Researcher: The target is tubulin-specific chaperone A from Acytosteliales: MVLVSKSSTLASDLNRNLKVKIDSLKRLEKDYKYYQKELEEQKNTVQQFKNDSTKDEYDVKKQVEILDENKTMIIDTVKRLTDSVNILTDFLDDNQDKTESLEQYNEALELVERLYSEYLDGN

The starting binder is a nanobody: QVQLQESGGGLVQAGGSLRLSCAASERTLSKYTVGWFRQGPGKEREFAAAIHRVVRITYYADSVKGRFTISRDNDKNTVYLQMNSLKPDDTAVYYCAAGRGKSLESLKLEEGYDYWGQGTQVTVSS

The predicted pose of the binder on its target:
């Protein structure tokens, strides 16, 4: 029987928690990029409908409503991304002495630093 | 209890540079997020720059971006604020602050900082 040390067990729990936070951020970034692409495509569709003599005002209005939904999804995704960056930063900071030894620590730092630079501050 | 001391202030002509230093009484400044705040004549104290204690994220007020650089030297237990291309509007008392505030949002808020220096005067003449 192998005894599991207290620090070994805690590090395993923290590593699992860290992985969840990293994975959540990666999904949110993918979602943001997807919605950006969708937004640009829908802007083009609205313009095409406006220029198409076979489309009436109702047809254009429906496409504008879809565009507005896309804009809402982007706003929501940026908010979730911002919140999740702060959550991961707080997690790293709250347990710094322990998180510094985790397998994914450097990955988490690099992810936070990149997302902050790209989406949150522009530095 | 952390005691902070700013240094490096003074009088400089517009376009000039100064480097402010923030030193701590104990060799534990690396355990804190460090921020610089400034208070100009007749103005409220405002955020200028900060460096997070764990991640290497730095944040700058829009008014100083590209001109000011915050850095940390853990071996010397010191944080620096390099101020380039100084303008008369940069005239202020500059305060170093240290805190265990943990969110990136708290970096720019006075509430995120527990310990404050006495300030150093920076005066930029035209």
């Amino acid at each position: 029987m192998v005894l599991v040390s207290k620090s070994s067990t805690l590090a395993s729990d923290l590593n699992r928690n860290l992985k969840v936070k990293i994975d959540s951020l990666k999904r949110l970034e993918k979602d943001y990029k997807y919605y950006q692409k969708e937004l640009e495509e829908q802007k083009n569709t609205v313009q095409q409908f406006k220029n198409d003599s076979t489309k009436d005002e109702y047809d254009v209005k429906k496409q504008v409503e879809i565009l507005d939904e896309n804009k809402t999804m982007i706003i929501d995704t940026v908010k979730r991304l911002t919140d999740s960056v702060n959550i991961l930063t707080d997690f790293l900071d709250d347990n710094q002495d322990k998180t510094e030894s985790l397998e994914q620590y450097n990955e988490a730092l690099e992810l936070v630093e990149r997302l902050y630079s790209e989406y949150l501050d522009g530095n | 209890q952390v005691q902070l001391q700013e240094s490096g202030g003074g009088l400089v002509q517009a376009g000039g540079s100064l480097r402010l230093s923030c030193a701590a009484s104990e060799r534990t400044l690396s355990k804190y997020t460090v921020g610089w705040f400034r208070q100009g004549p007749g103005k409220e104290r405002e955020f200028a720059a900060a460096i997070h204690r764990v991640v290497r994220i730095t944040y700058y007020a829009d008014s100083v971006k590209g001109r000011f650089t915050i850095s940390r030297d853990n071996d010397k237990n010191t944080v620096y604020l390099q101020m380039n291309s100084l303008k008369p509007d940069d005239t202020a008392v500059y305060y170093c602050a240290a805190g265990r505030g943990k969110s990136l949002e708290s970096l720019k808020l006075e509430e995120g900082y527990d310990y404050w220096g006495q300030g150093t005067q920076v005066t930029v003449s035209s």

How does it sit?

Modeller: Every structure and outcome here is computed, not measured. Numbering runs sequentially along each chain, without an antibody scheme.

The nanobody lies against an acidic, helical surface. In its CDR2 loop, Arg53 and Arg56 form salt bridges with target Asp93 and Glu113, Val54 and Val55 meet target Leu92 and Val112, and Ile57 and Tyr59 rest against target Tyr116. In CDR3, Leu104 also meets that tyrosine, while Lys102, Ser103 and Glu105 make polar contacts.

Researcher: How do Ile57Met, Thr58Tyr and Arg100Lys together affect the bound state?

Modeller: It is predicted to be destabilised, so the starting design remains the parent, the best so far. Of the original residues, only Ile57 makes substantial contact, with target Tyr116. The mutant has no reliable pose, and no single change can be blamed.

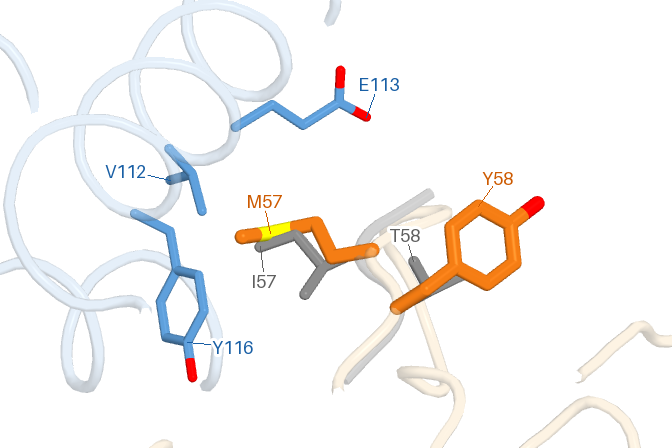
Ile57Met and Thr58Tyr near target Val112, Glu113 and Tyr116, with old side chains gray, new ones orange and target residues blue. In every panel, a dashed line is a polar contact in that particular model; the description keeps to bonds found in a majority of the models.

Researcher: Does Ile57Phe improve or spoil binding?

Modeller: It is expected to spoil it, and the nanobody's placement becomes uncertain. A rigid ring may fit against target Tyr116 less comfortably than branched isoleucine.

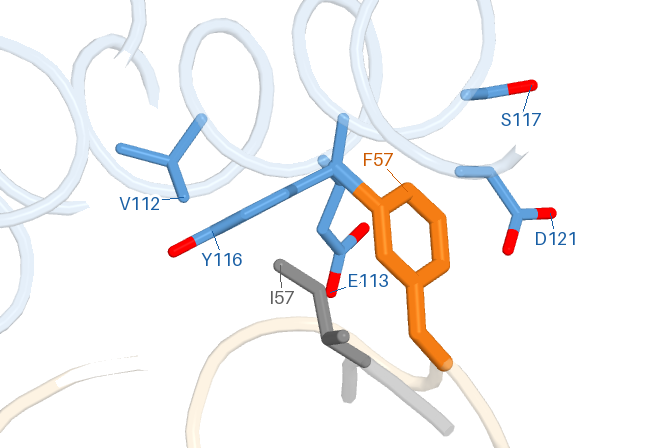
Ile57Phe with target Glu113, Tyr116 and Ser117.

Researcher: Is the mutant with Lys102Gly, Ser103Pro and Glu110Gln an improvement?

Modeller: No, a predicted step backward, with unresolved contacts. Glycine cannot keep Lys102's salt bridge to target Asp94, and proline may disturb the backbone hydrogen bond to target Asp90. Binder Glu110 has no steady contact to lose.

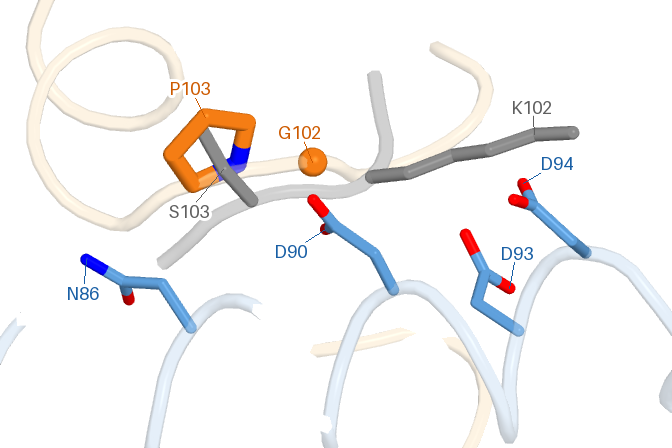
Lys102Gly and Ser103Pro overlaid on the parent's pose, near target Asp90 and Asp94.

Researcher: After Arg53Gln, Val55Leu and Thr58Pro, how well does it bind?

Modeller: Less well, by prediction, and without a dependable pose. Losing the charge that pairs with target Asp93, adding bulk beside target Val112 or constraining the backbone with proline could each contribute.

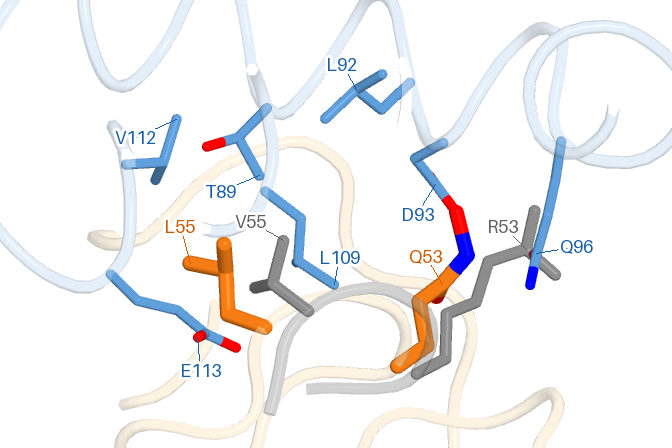
Val55Leu and Arg53Gln with target Asp93 and Val112.

Researcher: What do Arg53Lys, Thr58Ser and Gly101Leu do to complex formation?

Modeller: It is predicted to be disfavoured. Lysine keeps the charge but may not reproduce arginine's hydrogen bonding to target Asp93, and the other two positions only graze the target in the parent. The new arrangement is too uncertain to say more.

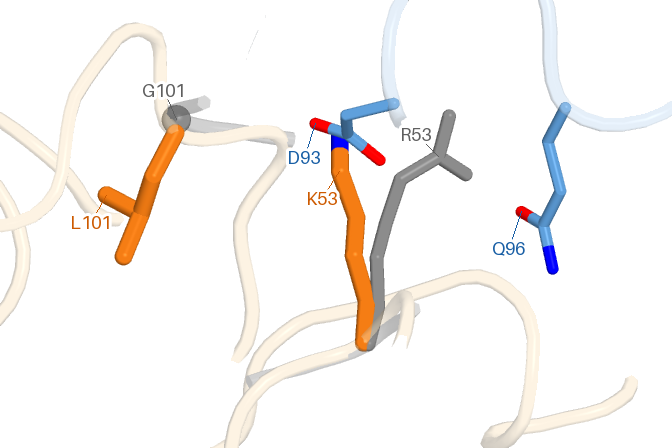
Arg53Lys and Gly101Leu overlaid on the parent's pose, near target Asp93 and Gln96.

Researcher: What is the impact of Arg53Asn, Gly99Val and Ser103Arg on the bound state?

Modeller: It is modelled as stabilised, and this becomes the parent. Asn53 hydrogen-bonds to target Asp93, giving up the salt bridge. Arg103 trades serine's backbone bond to target Asp90 for a salt bridge with Asp83 and packing against Asn86. Position 99 still makes no steady contact. Binder Glu105 gains contact with target Thr82, while His52 and Leu104 leave target Thr89. The new charge pair plausibly helps, but its effect is not isolated.

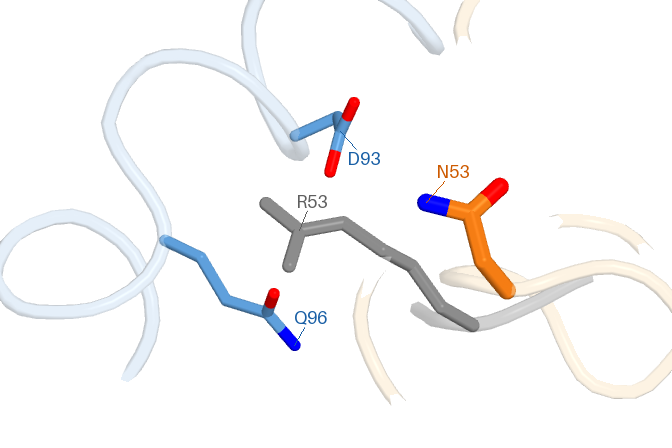
Arg53Asn with target Asp93 and Gln96.

Researcher: Do Arg56Glu, Tyr59His and Leu104Gly help or harm binding?

Modeller: They are predicted to harm it greatly, leaving no trustworthy pose. Glutamate probably repels target Glu113, formerly arginine's partner, and the other changes shrink or remove side chains lying against target Tyr116.

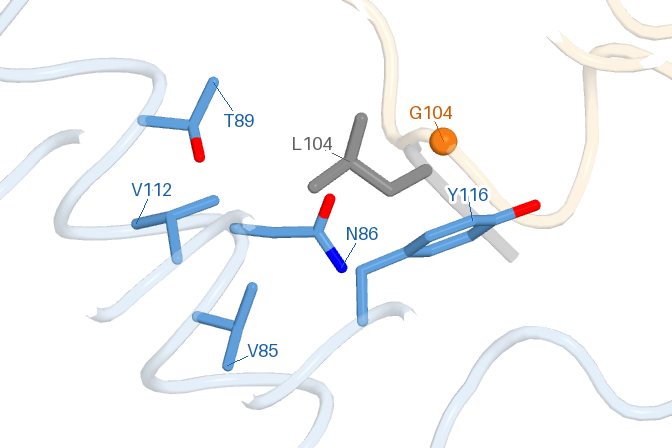
Leu104Gly overlaid on the parent's pose, near target Asn86 and Tyr116.

Researcher: Does Asn53Asp improve on the parent?

Modeller: No, it is a large predicted step backward, with no clear placement. Aspartate is similar in size, but its side chain cannot donate a hydrogen bond to target Asp93 and probably repels it.

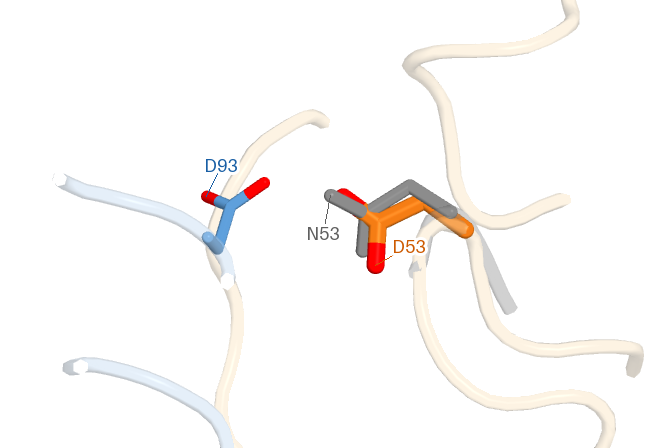
Asn53Asp with target Asp93.

Researcher: How well does the nanobody bind after Val54Leu?

Modeller: Far less well, the prediction says. Valine sits against target Asp93. Leucine's contacts cannot be assigned, so they offer no explanation.

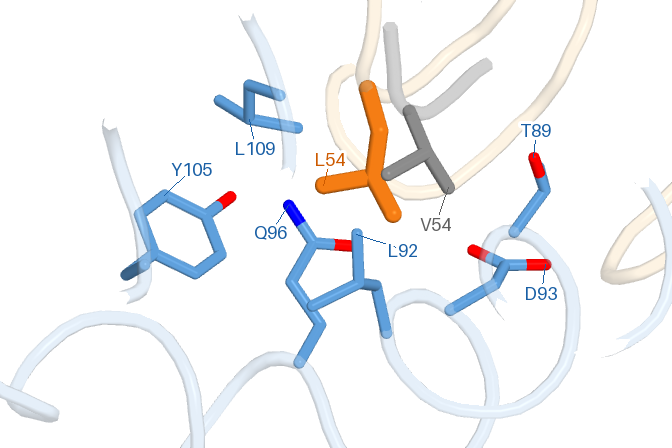
Val54Leu with target Leu92, Asp93 and Leu109.

Researcher: How does Glu105Gln affect complex formation?

Modeller: It is predicted to be strongly disfavoured. Glu105 touches target Thr82 and hydrogen-bonds to Asn86. Glutamine could in principle do both, yet no settled pose emerges, suggesting that the carboxylate itself matters.

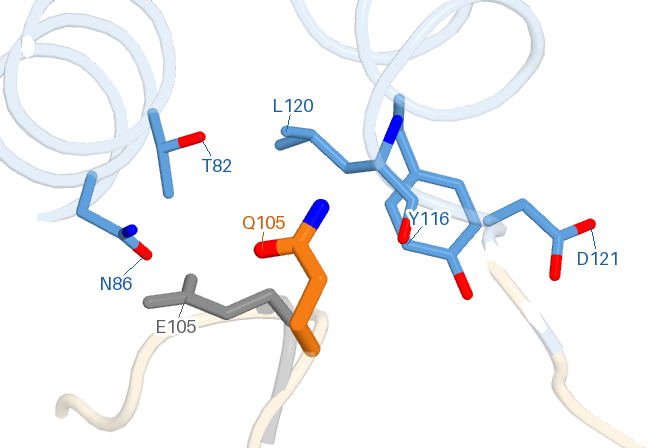
Glu105Gln overlaid on the parent's pose, near target Thr82 and Asn86.

Researcher: What happens to the bound state with Val54Leu, Arg103Lys and Lys108Leu?

Modeller: It is computed to be destabilised, and its geometry is unclear. The changes alter the contact with target Asp93 and shorten the side chain reaching target Asp83, so either could matter. Binder Lys108 only brushes the target's end in the parent.

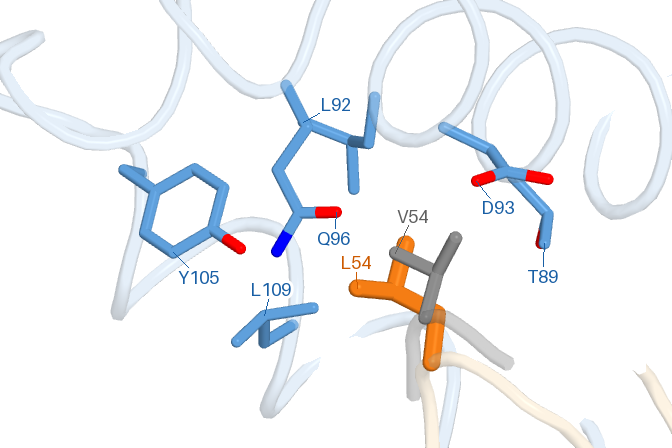
Val54Leu with target Leu92, Asp93 and Gln96.

Researcher: Does Gly101Asn tend to improve or spoil binding?

Modeller: It is expected to improve it, and is carried forward. Glycine has no steady contact, and asparagine only skims target Asp90 and Asp93, so the benefit may be indirect. Binder Tyr59 now meets target Asp121 and hydrogen-bonds to its backbone, while binder Leu107 reaches target Tyr116.

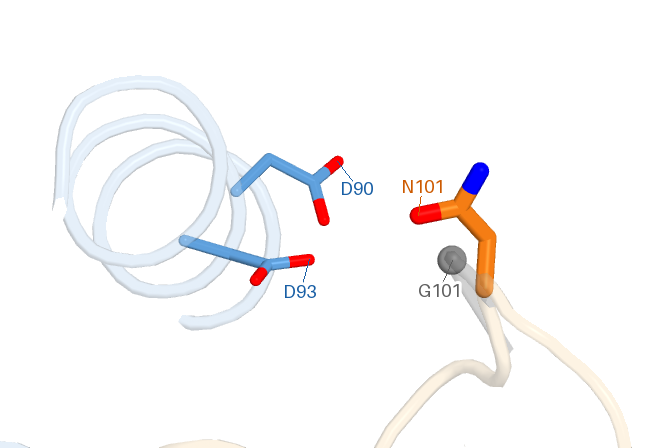
Gly101Asn with target Asp90 and Asp93.

Researcher: Is the mutant with Val55Thr, Arg56Trp and Leu104Ala better than this parent?

Modeller: No, it is predicted to be far worse and cannot be placed reliably. Threonine brings polarity beside target Leu109 and Val112, tryptophan cannot form the salt bridge to Glu113, and alanine offers Tyr116 less surface. Any of these could be costly.

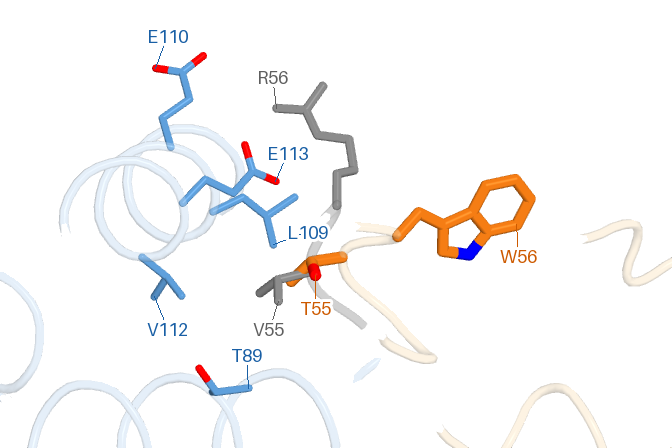
Val55Thr and Arg56Trp overlaid on the parent's pose, near target Leu109, Val112 and Glu113.

Researcher: How well does the current parent bind after Val54Leu?

Modeller: Far less well, as modelled. Valine here contacts target Leu92 and Asp93. With the mutant's pose undefined, the cause stays open.

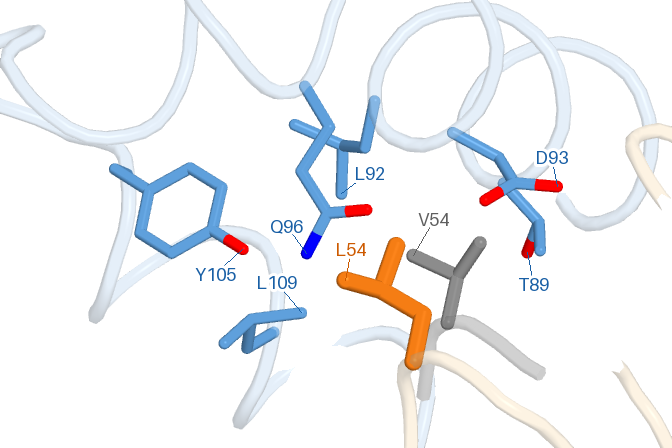
Val54Leu with target Leu92, Asp93 and Tyr105.

Researcher: What do Tyr59Lys, Leu104Ser and Leu107Tyr mean for complex formation?

Modeller: It is predicted to be heavily disfavoured, with no convincing pose. All three original side chains lie against target Tyr116, so more polar replacements probably disrupt a hydrophobic cluster.

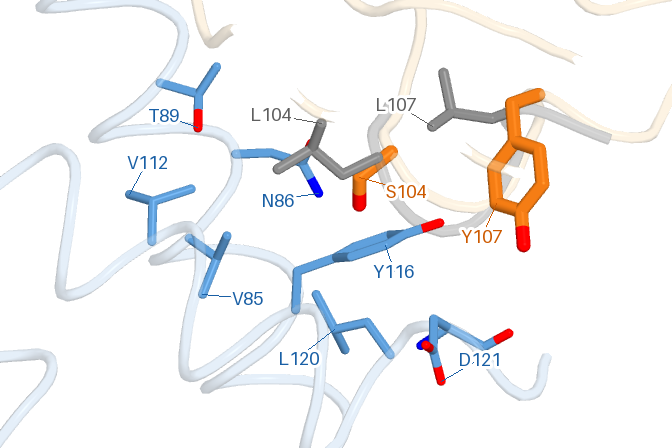
Leu104Ser and Leu107Tyr overlaid on the parent's pose, near target Asn86, Tyr116 and Leu120.

Researcher: How does the bound state respond to Val54Leu, Lys102Gly and Gly112Ser?

Modeller: It is predicted to be stabilised, making this the parent. Leu54 keeps valine's contacts and adds target Gln96 and Leu109. Before and after, binder position 102 only grazes target Asn86, and binder position 112 has no steady contact. Binder Lys31 gains a salt bridge to target Asp93 and hydrogen bonds to its backbone and Gln96, while Val55 loses target Leu109 and Tyr59 loses target Asp121.

Since Val54Leu alone fares badly, it apparently depends on one or both accompanying changes, perhaps through altered loop flexibility.

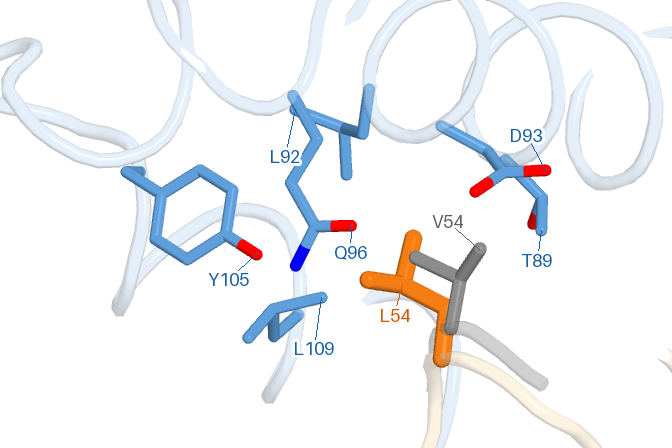
Val54Leu with target Leu92, Asp93, Gln96 and Leu109.

Researcher: Does Leu104Phe improve or spoil binding?

Modeller: It is predicted to spoil it badly. Phenylalanine keeps the backbone bond to target Asn86 and the contact with Tyr116, and adds Val85, Thr89 and Val112. These contacts do not explain the loss, though the larger ring may strain the fit.

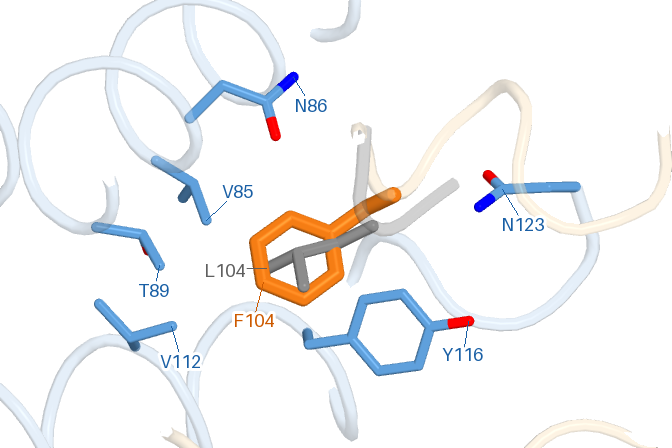
Leu104Phe with target Val85, Thr89, Val112 and Tyr116.

Researcher: Is Leu29Ile an improvement on the parent?

Modeller: Yes, a predicted improvement, and it is kept. Neither side chain at this CDR1 position steadily touches the target, so the effect is presumably indirect. Binder Arg100 gains a hydrogen bond to the backbone of target Asp93, while Lys31 loses its links to target Asp93 and Gln96.

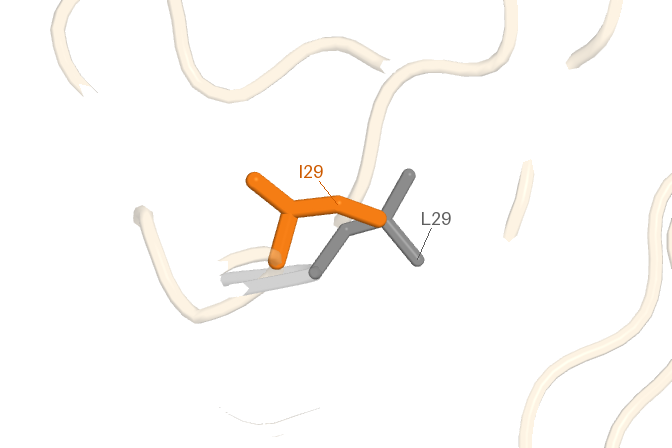
Leu29Ile, with no target residue close enough to draw.

Researcher: Which design is best overall?

Modeller: That mutant, which has a confident modelled interface and is predicted to be far better than the start: QVQLQESGGGLVQAGGSLRLSCAASERTISKYTVGWFRQGPGKEREFAAAIHNLVRITYYADSVKGRFTISRDNDKNTVYLQMNSLKPDDTAVYYCAAVRNGRLESLKLEESYDYWGQGTQVTVSS

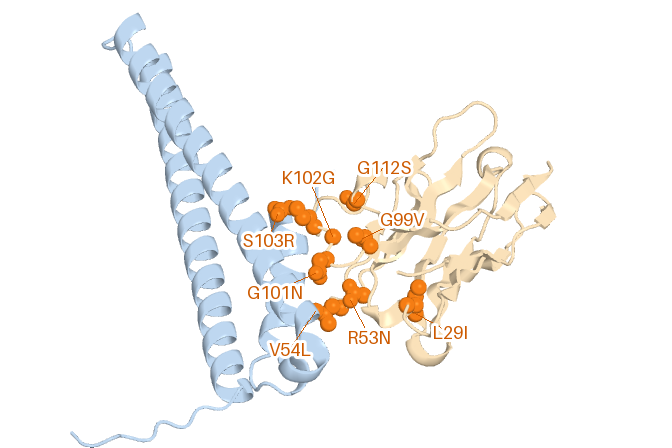
The final complex, with the target pale blue, the binder pale orange and side chains that differ from the start as orange spheres.

Researcher: What does this target want from a binder?

Modeller: The predictions favour positive charges and hydrogen-bond donors facing its acidic residues: Arg56 for target Glu113, Arg103 for Asp83, Asn53 for Asp93, and Arg100 and Asn101 for Asp94. Binder Glu105, facing the neutral Thr82 and Asn86 of the target, is better left acidic.

They also favour well-sized hydrophobic side chains: Leu54 and Val55 against target Leu92, Leu109 and Val112, and Ile57, Tyr59 and Leu104 around target Tyr116.

In the binder, they argue against aspartate at 53, glutamine at 105, phenylalanine at 57 or 104, and combinations that strip the packing around target Tyr116. Leucine at 54 is favoured only where it comes with Gly102 and Ser112.